# Nanobody designs against a DUF3297 family protein from Roseateles

Target sequence: MTEASNKPALPDHLSIDPRSPHHVAAVFEHDIGILFNGKERVDVEEYCISEGWVKVPAGRTVDRKGRPLLMKLKGKVEAFYK

Starting nanobody (VHH), numbered sequentially along the chain: QVQLQESGGGSVQAGGSLRLSCVASGSSVIIFLADWYRQAPGKQRELVAGIKLFGGTDYGDFVKGRFTISRDNAKNTVYLQMDSLKPEDTAVYYCAAHIYSADEPPALYWGHGTQVTVSS

Predicted complex (target, then binder):
Amino acid sequence: MTEASNKPALPDHLSIDPRSPHHVAAVFEHDIGILFNGKERVDVEEYCISEGWVKVPAGRTVDRKGRPLLMKLKGKVEAFYK
Amino acid sequence: QVQLQESGGGSVQAGGSLRLSCVASGSSVIIFLADWYRQAPGKQRELVAGIKLFGGTDYGDFVKGRFTISRDNAKNTVYLQMDSLKPEDTAVYYCAAHIYSADEPPALYWGHGTQVTVSS
């Protein structure tokens, strides 16, 4: 039993995009951190822990026009609430 | 319909403080990146501060620690705390954000701007 149970468990596969089947809106009400190969990344748009990858913008973090090219980086992924 | 709305602008004497707010409204919105820009008459718009969903921040060189950007994800709100204001900070401040939503593809949105006036 956890007294801080208003935070759902962070899923294995998570996308920031509400149109994705991997979007879990409740987790984004909290501050989340993502580690990739032991280092925190702030540009992650999607991750999968069991498959070991993150999707991040290629080049600049986010196009001001809202259309980043995403690239998949393979490695160890950890997610946590801050 | 996704919209951004700024508030908190006004007039203050040099050395004073203001707190700007930028609220995103819409269906299931996620603010991935939000920036504050400013534009004084006859000048180009310049970046003041930016913040990402997962906490990365950056600031324009002229800020020199006087302003702090923050966010409240539960309220879909981004804040700019402006301290030690100088007359040179006088400008219209705009919120711009890259927003994901349930109803629209991700896009860049702009608020209408809020006037900040700093008198000596």
């Amino acid at each position: 039993m956890t007294e801080a149970s208003n935070k759902p468990a962070l899923p294995d596969h998570l996308s920031i995009d509400p149109r994705s089947p991997h979007h879990v809106a409740a987790v984004f009400e909290h501050d989340i951190g993502i580690l990739f190969n032991g280092k925190e990344r702030v540009d992650v748009e999607e991750y999968c822990i069991s498959e070991g990858w993150v999707k991040v913008p290629a080049g600049r973090t986010v196009d001001r026009k809202g259309r980043p090219l995403l690239m998949k980086l393979k490695g160890k992924v950890e997610a946590f609430y801050k | 319909q996704v919209q951004l709305q700024e508030s908190g602008g006004g007039s203050v004497q040099a050395g004073g403080s203001l707190r700007l707010s930028c609220v995103a409204s819409g269906s299931s919105v996620i603010i991935f990146l939000a920036d504050w820009y400013r534009q004084a008459p006859g000048k180009q718009r310049e970046l003041v501060a930016g913040i990402k969903l997962f906490g990365g921040t950056d600031y324009g060189d002229f800020v020199k620690g006087r302003f702090t950007i923050s966010r409240d994800n539960a309220k879909n709100t981004v804040y700019l705390q402006m301290d030690s204001l100088k007359p040179e900070d006088t400008a219209v401040y705009y919120c711009a954000a890259h927003i994901y939503s349930a109803d629209e593809p991700p896009a860049l949105y702009w608020g209408h701007g809020t006037q900040v006036t700093v008198s000596s």

All structures and outcomes here came from a structure prediction model, not from measurement, and real binding may differ.

## 1. F32->Y/A102->L

The binder's F32, in CDR1, packed against target I16, D43 and E45, while A102 in CDR3 only grazed target P18 and R19. With both changed, the design was a better predicted binder and became the incumbent.

Y32 still rested on I16 and E45 and added hydrogen bonds to E45 and the D43 backbone. L102 packed on P18, and its backbone bonded to R19. A hydroxyl beside an acidic residue and a larger hydrophobe against a proline were both plausible gains.

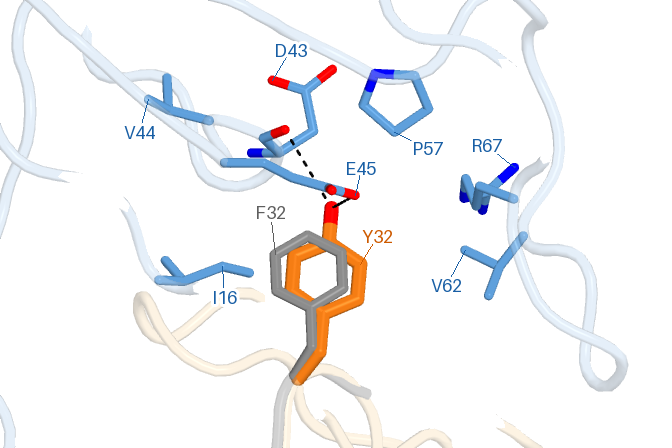
F32->Y among target I16, D43, E45 and P57, with the old side chain gray, the new one orange and target residues blue. These views use one predicted model apiece and draw its polar contacts as dashes; the text counts only contacts that most of the models share.

## 2. E104->G/L108->G

In the binder's CDR3, E104 brushed target R19 and L108 leaned on target R64. Replacing both with glycine left the score essentially level, and the incumbent stayed.

G108 hardly reached R64. Around R19, a backbone hydrogen bond from G104 replaced those from binder L102 and D103, and L102 took over the packing from P105. The loop appeared to trade one set of contacts for an equivalent one.

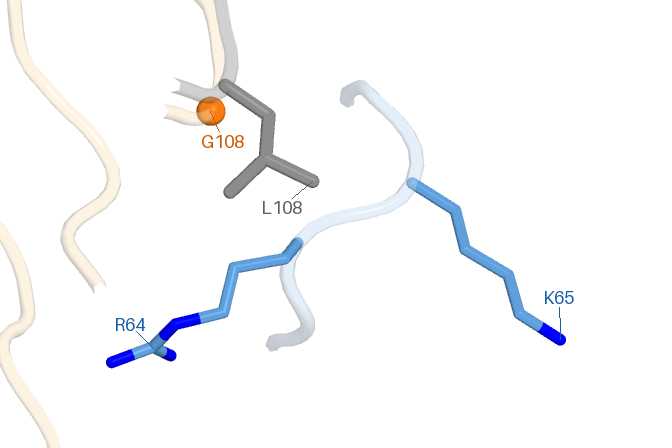
L108->G beside target R64 and K65.

## 3. F54->Y/S101->R

Binder F54, in CDR2, sat among target I16, F28, I32, V42 and V44, with its backbone hydrogen-bonded to target K82. S101 in CDR3 lightly touched target P18 and R19. This design was a far poorer predicted binder and was dropped.

The model could not place it reliably, so there were no new contacts to read. A hydroxyl may have suited the hydrophobic pocket badly, or the arginine may have been repelled by R19.

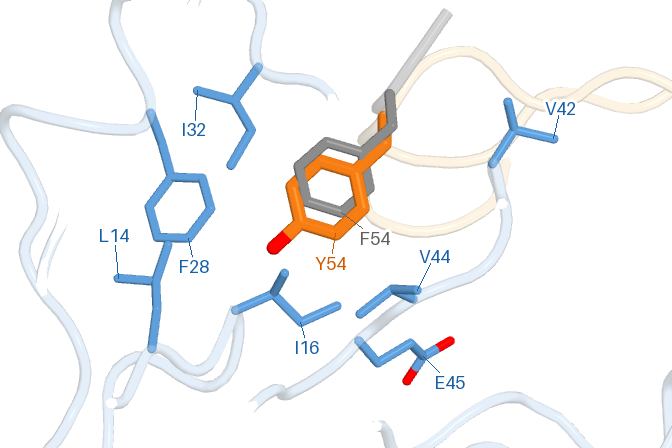
F54->Y with target I16, F28, I32, V42 and V44.

## 4. D58->K/E104->G

Binder D58 in CDR2 had no lasting contact with the target, and E104 just reached target R19. The modelled interface improved, and both changes were carried forward.

G104 brought the same rearrangement around R19 as in design 2, while K58 stayed clear of the target. The contacts therefore did not explain the different outcome. Removing two acidic side chains may have helped near the target's acidic residues, but neither change was tested alone.

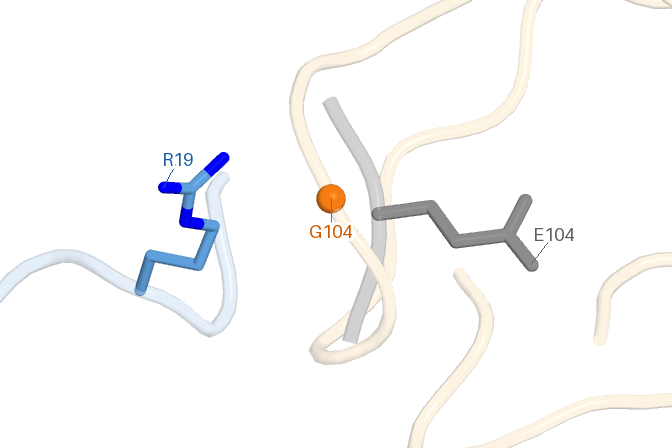
E104->G next to target R19.

## 5. H98->F

The binder's H98, in CDR3, made only glancing contact with target G66 and P68. Phenylalanine here made no appreciable difference by the score and was not adopted.

F98 merely skimmed G66. Presumably the ring lay too far from this target loop for its greater hydrophobicity to count.

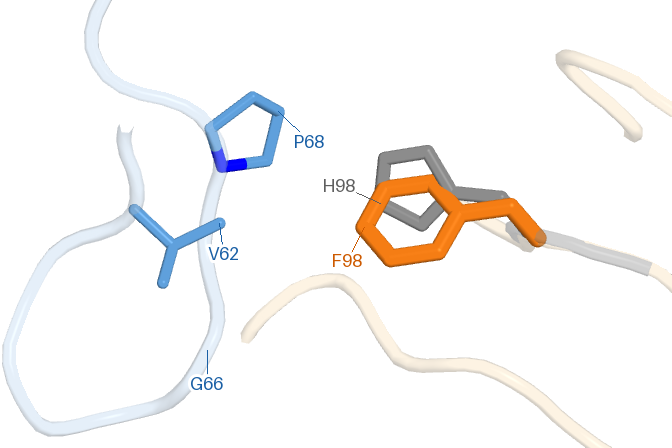
H98->F near target V62, G66 and P68.

## 6. P106->H

P106 in the binder's CDR3 lay just within reach of target G66. The histidine design was inferior by the score, so the proline remained.

H106 made a similarly faint contact with target P68. With so little changed at the interface, the cost may have come from losing proline's restraint on the CDR3 backbone.

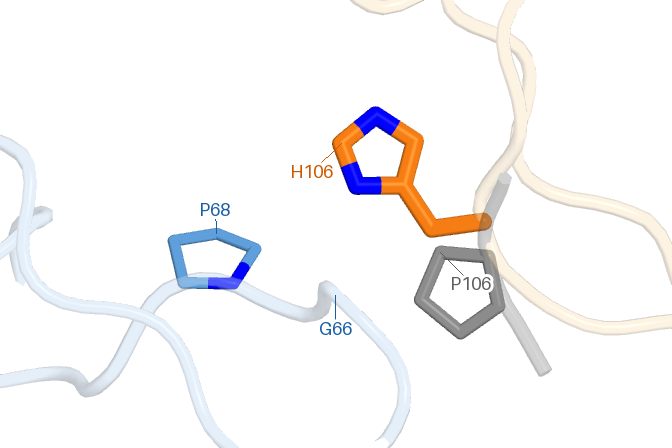
P106->H beside target G66 and P68.

## 7. I30->S/H98->I

Binder I30, in CDR1, packed against target P18, H23 and F28, whereas H98 only skirted target G66 and P68. The modelled interface deteriorated sharply, and neither change was kept.

No trustworthy pose emerged. Serine would have left much of the isoleucine's nonpolar contact unfilled, and a β-branched residue at 98 could have disturbed the base of CDR3. Either might have been responsible.

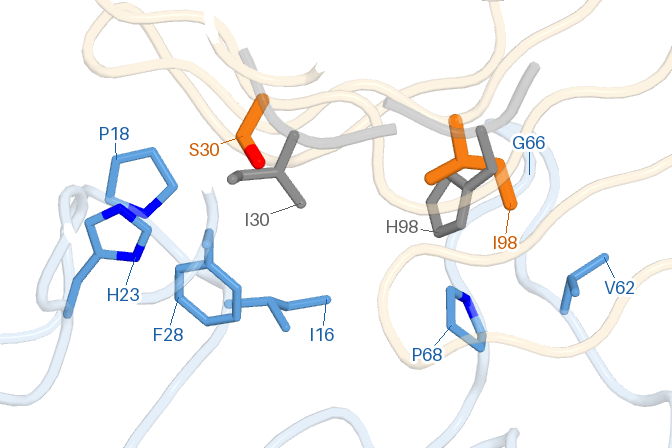
I30->S and H98->I with target P18, H23, F28, G66 and P68.

## 8. G56->P/S101->T

The binder's G56 in CDR2 was in marginal contact with target V42, as S101 was with target P18 and R19. By the score, the design was greatly inferior to the incumbent, which stood.

P56 packed on V42, and T101 touched as little as serine had. Binder F54 lost target I34 and its bond to K82, and binder S28 left P18, while framework N73 gained a hydrogen bond to the backbone of target F28. This suggested a shifted binder, perhaps because proline reshaped the turn holding F54.

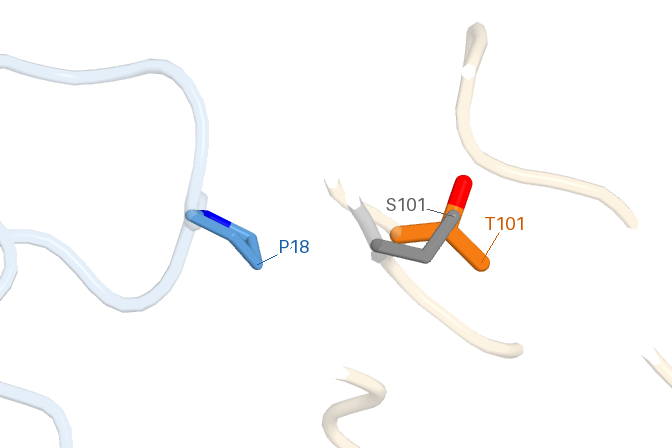
S101->T next to target P18.

## 9. G55->K

Binder G55, directly after F54, grazed target V42 and K82. Lysine gave a poorer predicted binder and was rejected.

K55 lost the touch on V42 and kept only a faint one with K82. Two positive side chains close together may have been unfavorable, or the turn may have needed glycine's backbone freedom.

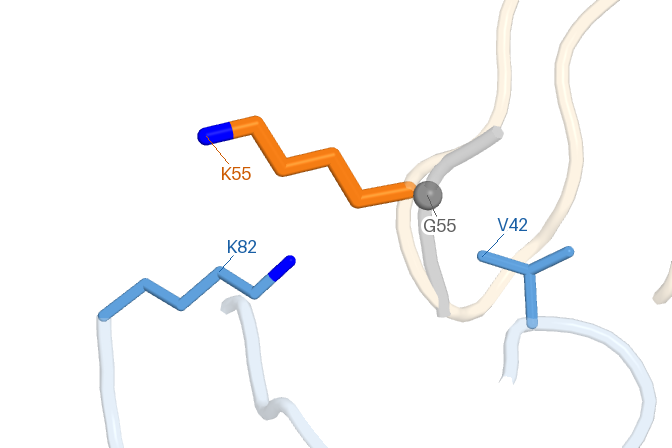
G55->K near target V42 and K82.

## 10. I30->P/Y100->F

Binder I30 rested on target P18, H23 and F28. Y100 in CDR3 packed on target I16 and D17 and hydrogen-bonded to target E45. The pair of changes made a much poorer predicted binder and was discarded.

The model found no dependable arrangement for the complex. Phenylalanine lacked the hydroxyl that had bonded to E45, and proline could have distorted CDR1, but their effects could not be separated.

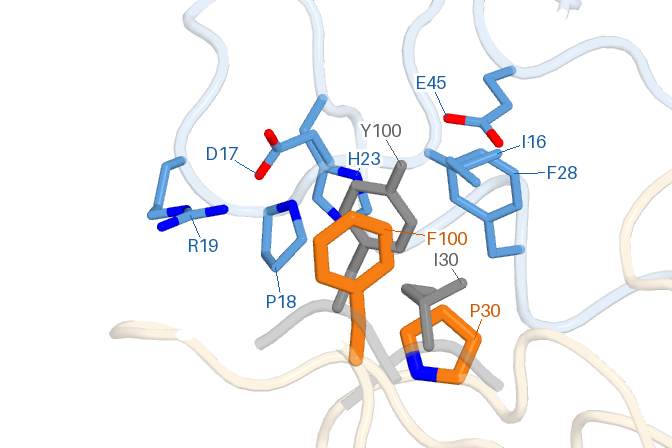
I30->P and Y100->F with target I16, D17, P18, H23, F28 and E45.

## 11. F54->Y/P106->W

In the incumbent, binder F54 contacted target I16, F28, I32, I34, V42 and V44 and bonded to K82 through its backbone. P106 scarcely met target G66. The modelled interface deteriorated badly, and the incumbent was retained.

Y54 gained a hydrogen bond to the V44 backbone but lost I16 and F28. W106 spread over target G66, R67 and P68, and binder A74 formed a backbone bond with target E29, yet binder S28 and I30 both came off P18. The new contacts apparently did not repay the lost hydrophobic packing.

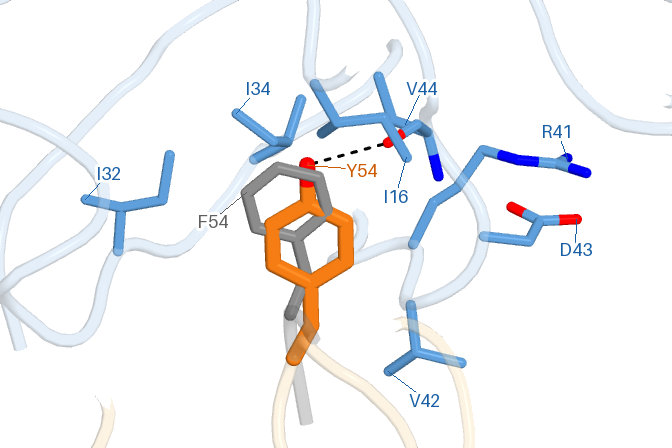
F54->Y with target I16, I32, I34, V42 and V44.

## 12. Y100->L/L108->I

Binder Y100 lay against target I16 and D17 and bonded to E45, while L108 no longer had a steady target contact. This design proved inferior by the score and was set aside.

L100 packed on I16 and P18 but could not hydrogen-bond to E45, a likely cost. I108 stayed off the target. Binder Y32 exchanged its bond to the target's D43 backbone for one to E45, S28 lost P18, and A74 gained a backbone bond with target E29.

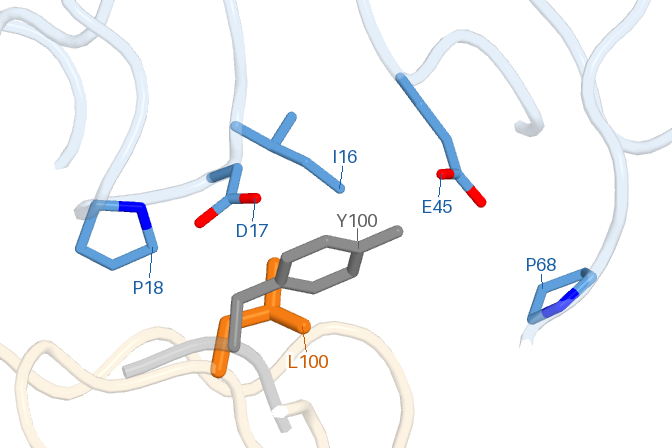
Y100->L among target I16, D17, P18 and E45.

## 13. G56->L/H98->V

Both binder residues were peripheral, G56 brushing target V42 and H98 brushing target G66 and P68. The result was a far poorer predicted binder, so neither change went forward.

L56 packed on V42, V98 made no consistent contact, and binder F54 lost target F28. As in design 8, a side chain at 56 coincided with F54 losing part of its pocket. However, this was also the second large loss involving a β-branched residue at 98, so the cause remained open.

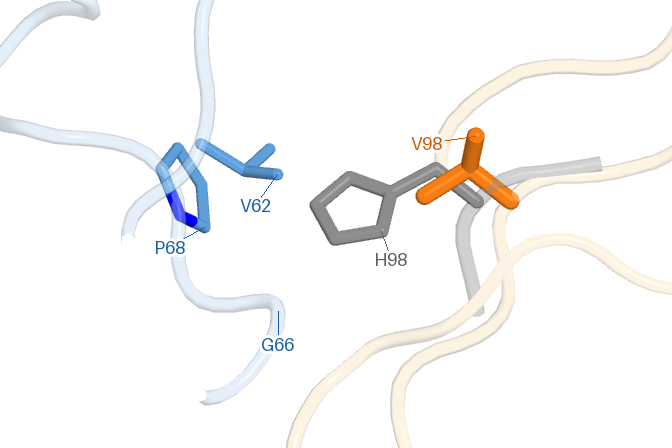
H98->V near target V62, G66 and P68.

## 14. K52->Y

K52 in the binder's CDR2 packed on target V42. With tyrosine, the design was superior by the score and took over as the incumbent.

Y52 kept V42 and extended the packing to target D43. A broad, rigid ring probably covered this loop better than a flexible lysine, and as the only change it could be credited with the gain.

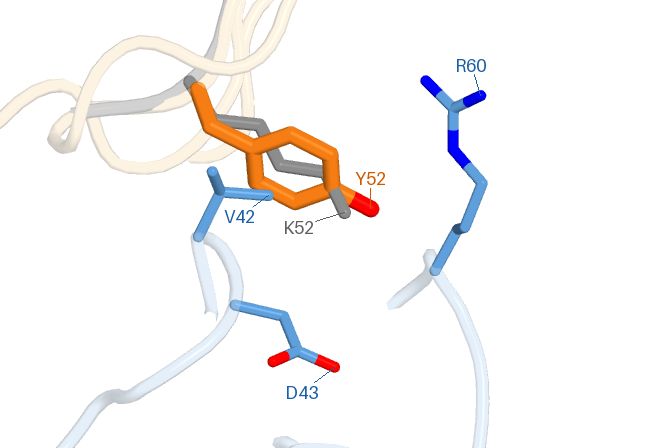
K52->Y with target V42, D43 and R60.

## 15. Y100->V

Binder Y100 now packed on target I16, D17, P18 and E45 and still hydrogen-bonded to E45. Valine caused a large deterioration of the modelled interface and was not kept.

V100 retained I16, D17 and P18 but lost E45 altogether. Binder I30 also lost P18, and L102 lost target R19. Tyrosine's reach and hydroxyl seemed to matter, which fitted the losses in the phenylalanine and leucine designs too.

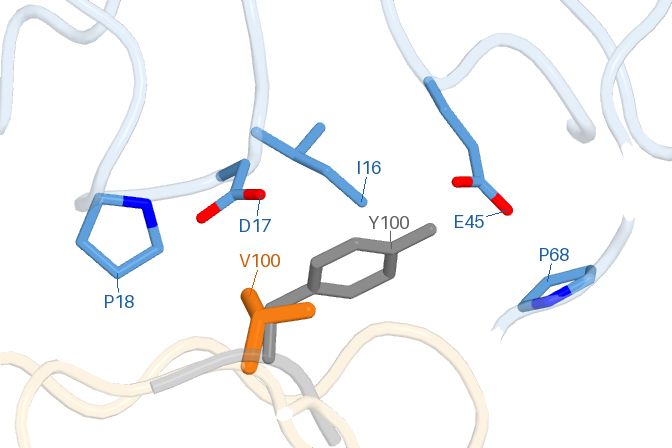
Y100->V among target I16, D17, P18 and E45.

## 16. D35->N/S101->G

Binder D35 in CDR1 had formed a salt bridge with target R64 in the starting design but had no stable contact in the incumbent. S101 lightly touched target P18 and R19. The design was about as good a predicted binder as the incumbent and did not replace it.

N35 remained out of contact, and G101 grazed target D17, P18 and R19. Binder S28 lost P18 and L102 lost R19 without evident net cost, suggesting that those contacts were dispensable.

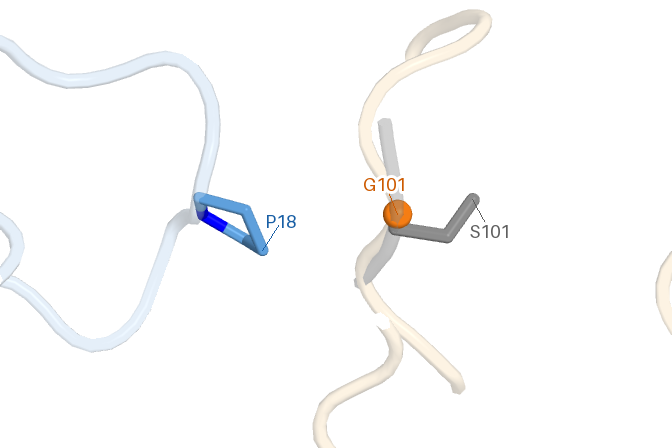
S101->G next to target P18.

## 17. L53->K/F54->Y

Binder L53 in CDR2 shared target I16 and F28 with F54, which also reached target I32, I34, V42, V44 and K82. Changing both gave a poorer predicted binder, and the incumbent held.

K53 still packed on I16 and F28, but Y54 again lost both. Binder I30 moved from target P18, H23 and F28 onto I16, while D35 and H98 met target R60. The added polarity probably suited this hydrophobic patch poorly. Every design containing Y54 had lost ground, although each carried a second change.

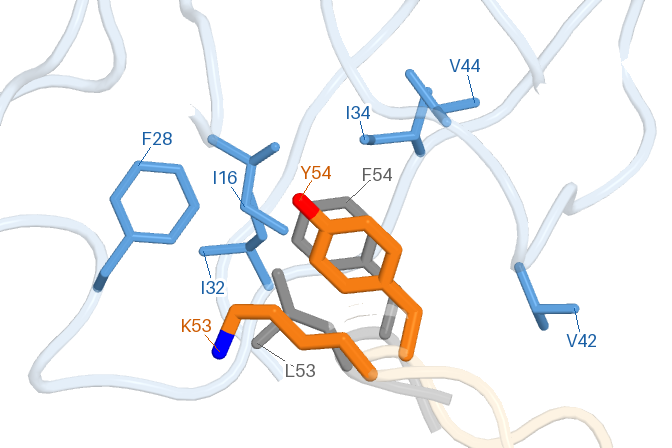
L53->K and F54->Y with target I16, F28, I32, I34, V42 and V44.

## 18. D35->S/H98->F

Binder D35 had no persistent target contact, and H98 only just reached target V62. Together the changes improved the modelled interface, and the design became the incumbent.

F98 packed on target P68, S35 made no steady contact, and binder F54 lost target V42. H98->F alone had been neutral in design 5, so the smaller residue at 35, or the Y52 acquired since, may have let the ring settle against the proline.

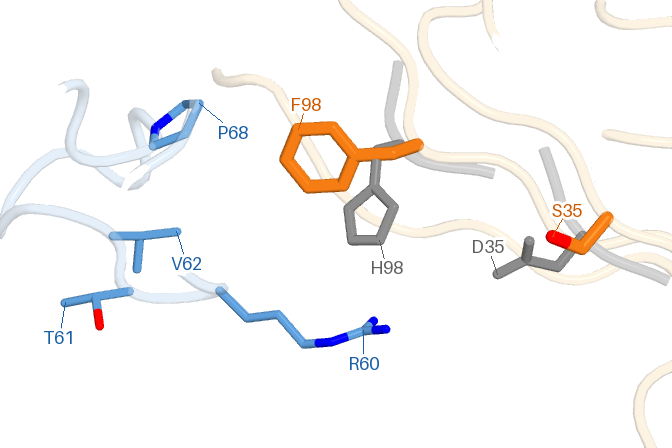
D35->S and H98->F with target R60, T61, V62 and P68.

## The final design

Design 18 was the best overall, a far better predicted binder than the start, with a confidently modelled interface. It carried F32->Y/D35->S/K52->Y/D58->K/H98->F/A102->L/E104->G.

Final sequence: QVQLQESGGGSVQAGGSLRLSCVASGSSVIIYLASWYRQAPGKQRELVAGIYLFGGTKYGDFVKGRFTISRDNAKNTVYLQMDSLKPEDTAVYYCAAFIYSLDGPPALYWGHGTQVTVSS

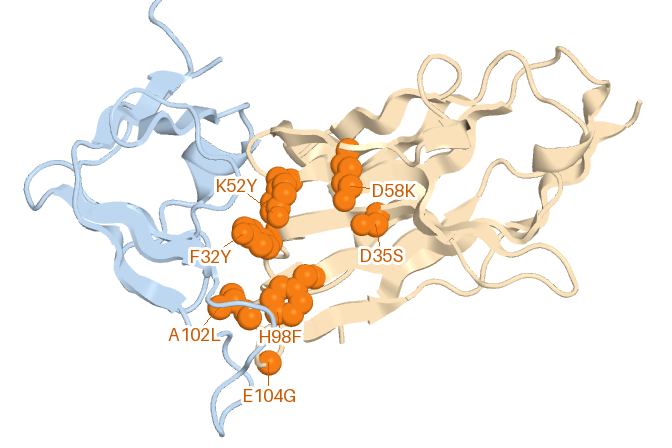
The whole final complex, with the target pale blue, the binder pale orange and side chains that differ from the start as orange spheres.

## What the predictions favored

The predictions favored nonpolar side chains over the target's hydrophobic patch: binder F54 among I16, F28, I32, I34 and V44, L53 on I16 and F28, and I30 on P18, H23 and F28. Beside the target's acidic residues they favored tyrosines, with Y100 bonding to E45, Y32 bonding to the D43 backbone and Y52 covering V42 and D43. At the edges, binder L102 and F98 supplied nonpolar packing against target P18 and P68, though each was adopted with a partner change.

The clearest things to avoid, from single changes, were valine at binder position 100, lysine at 55 and histidine at 106. Paired changes also argued against tyrosine at 54, serine or proline at 30, proline or leucine at 56, and β-branched residues at 98. Extra contacts at the rim did not yield a better predicted binder when they came with a looser fit around target I16, P18 and F28.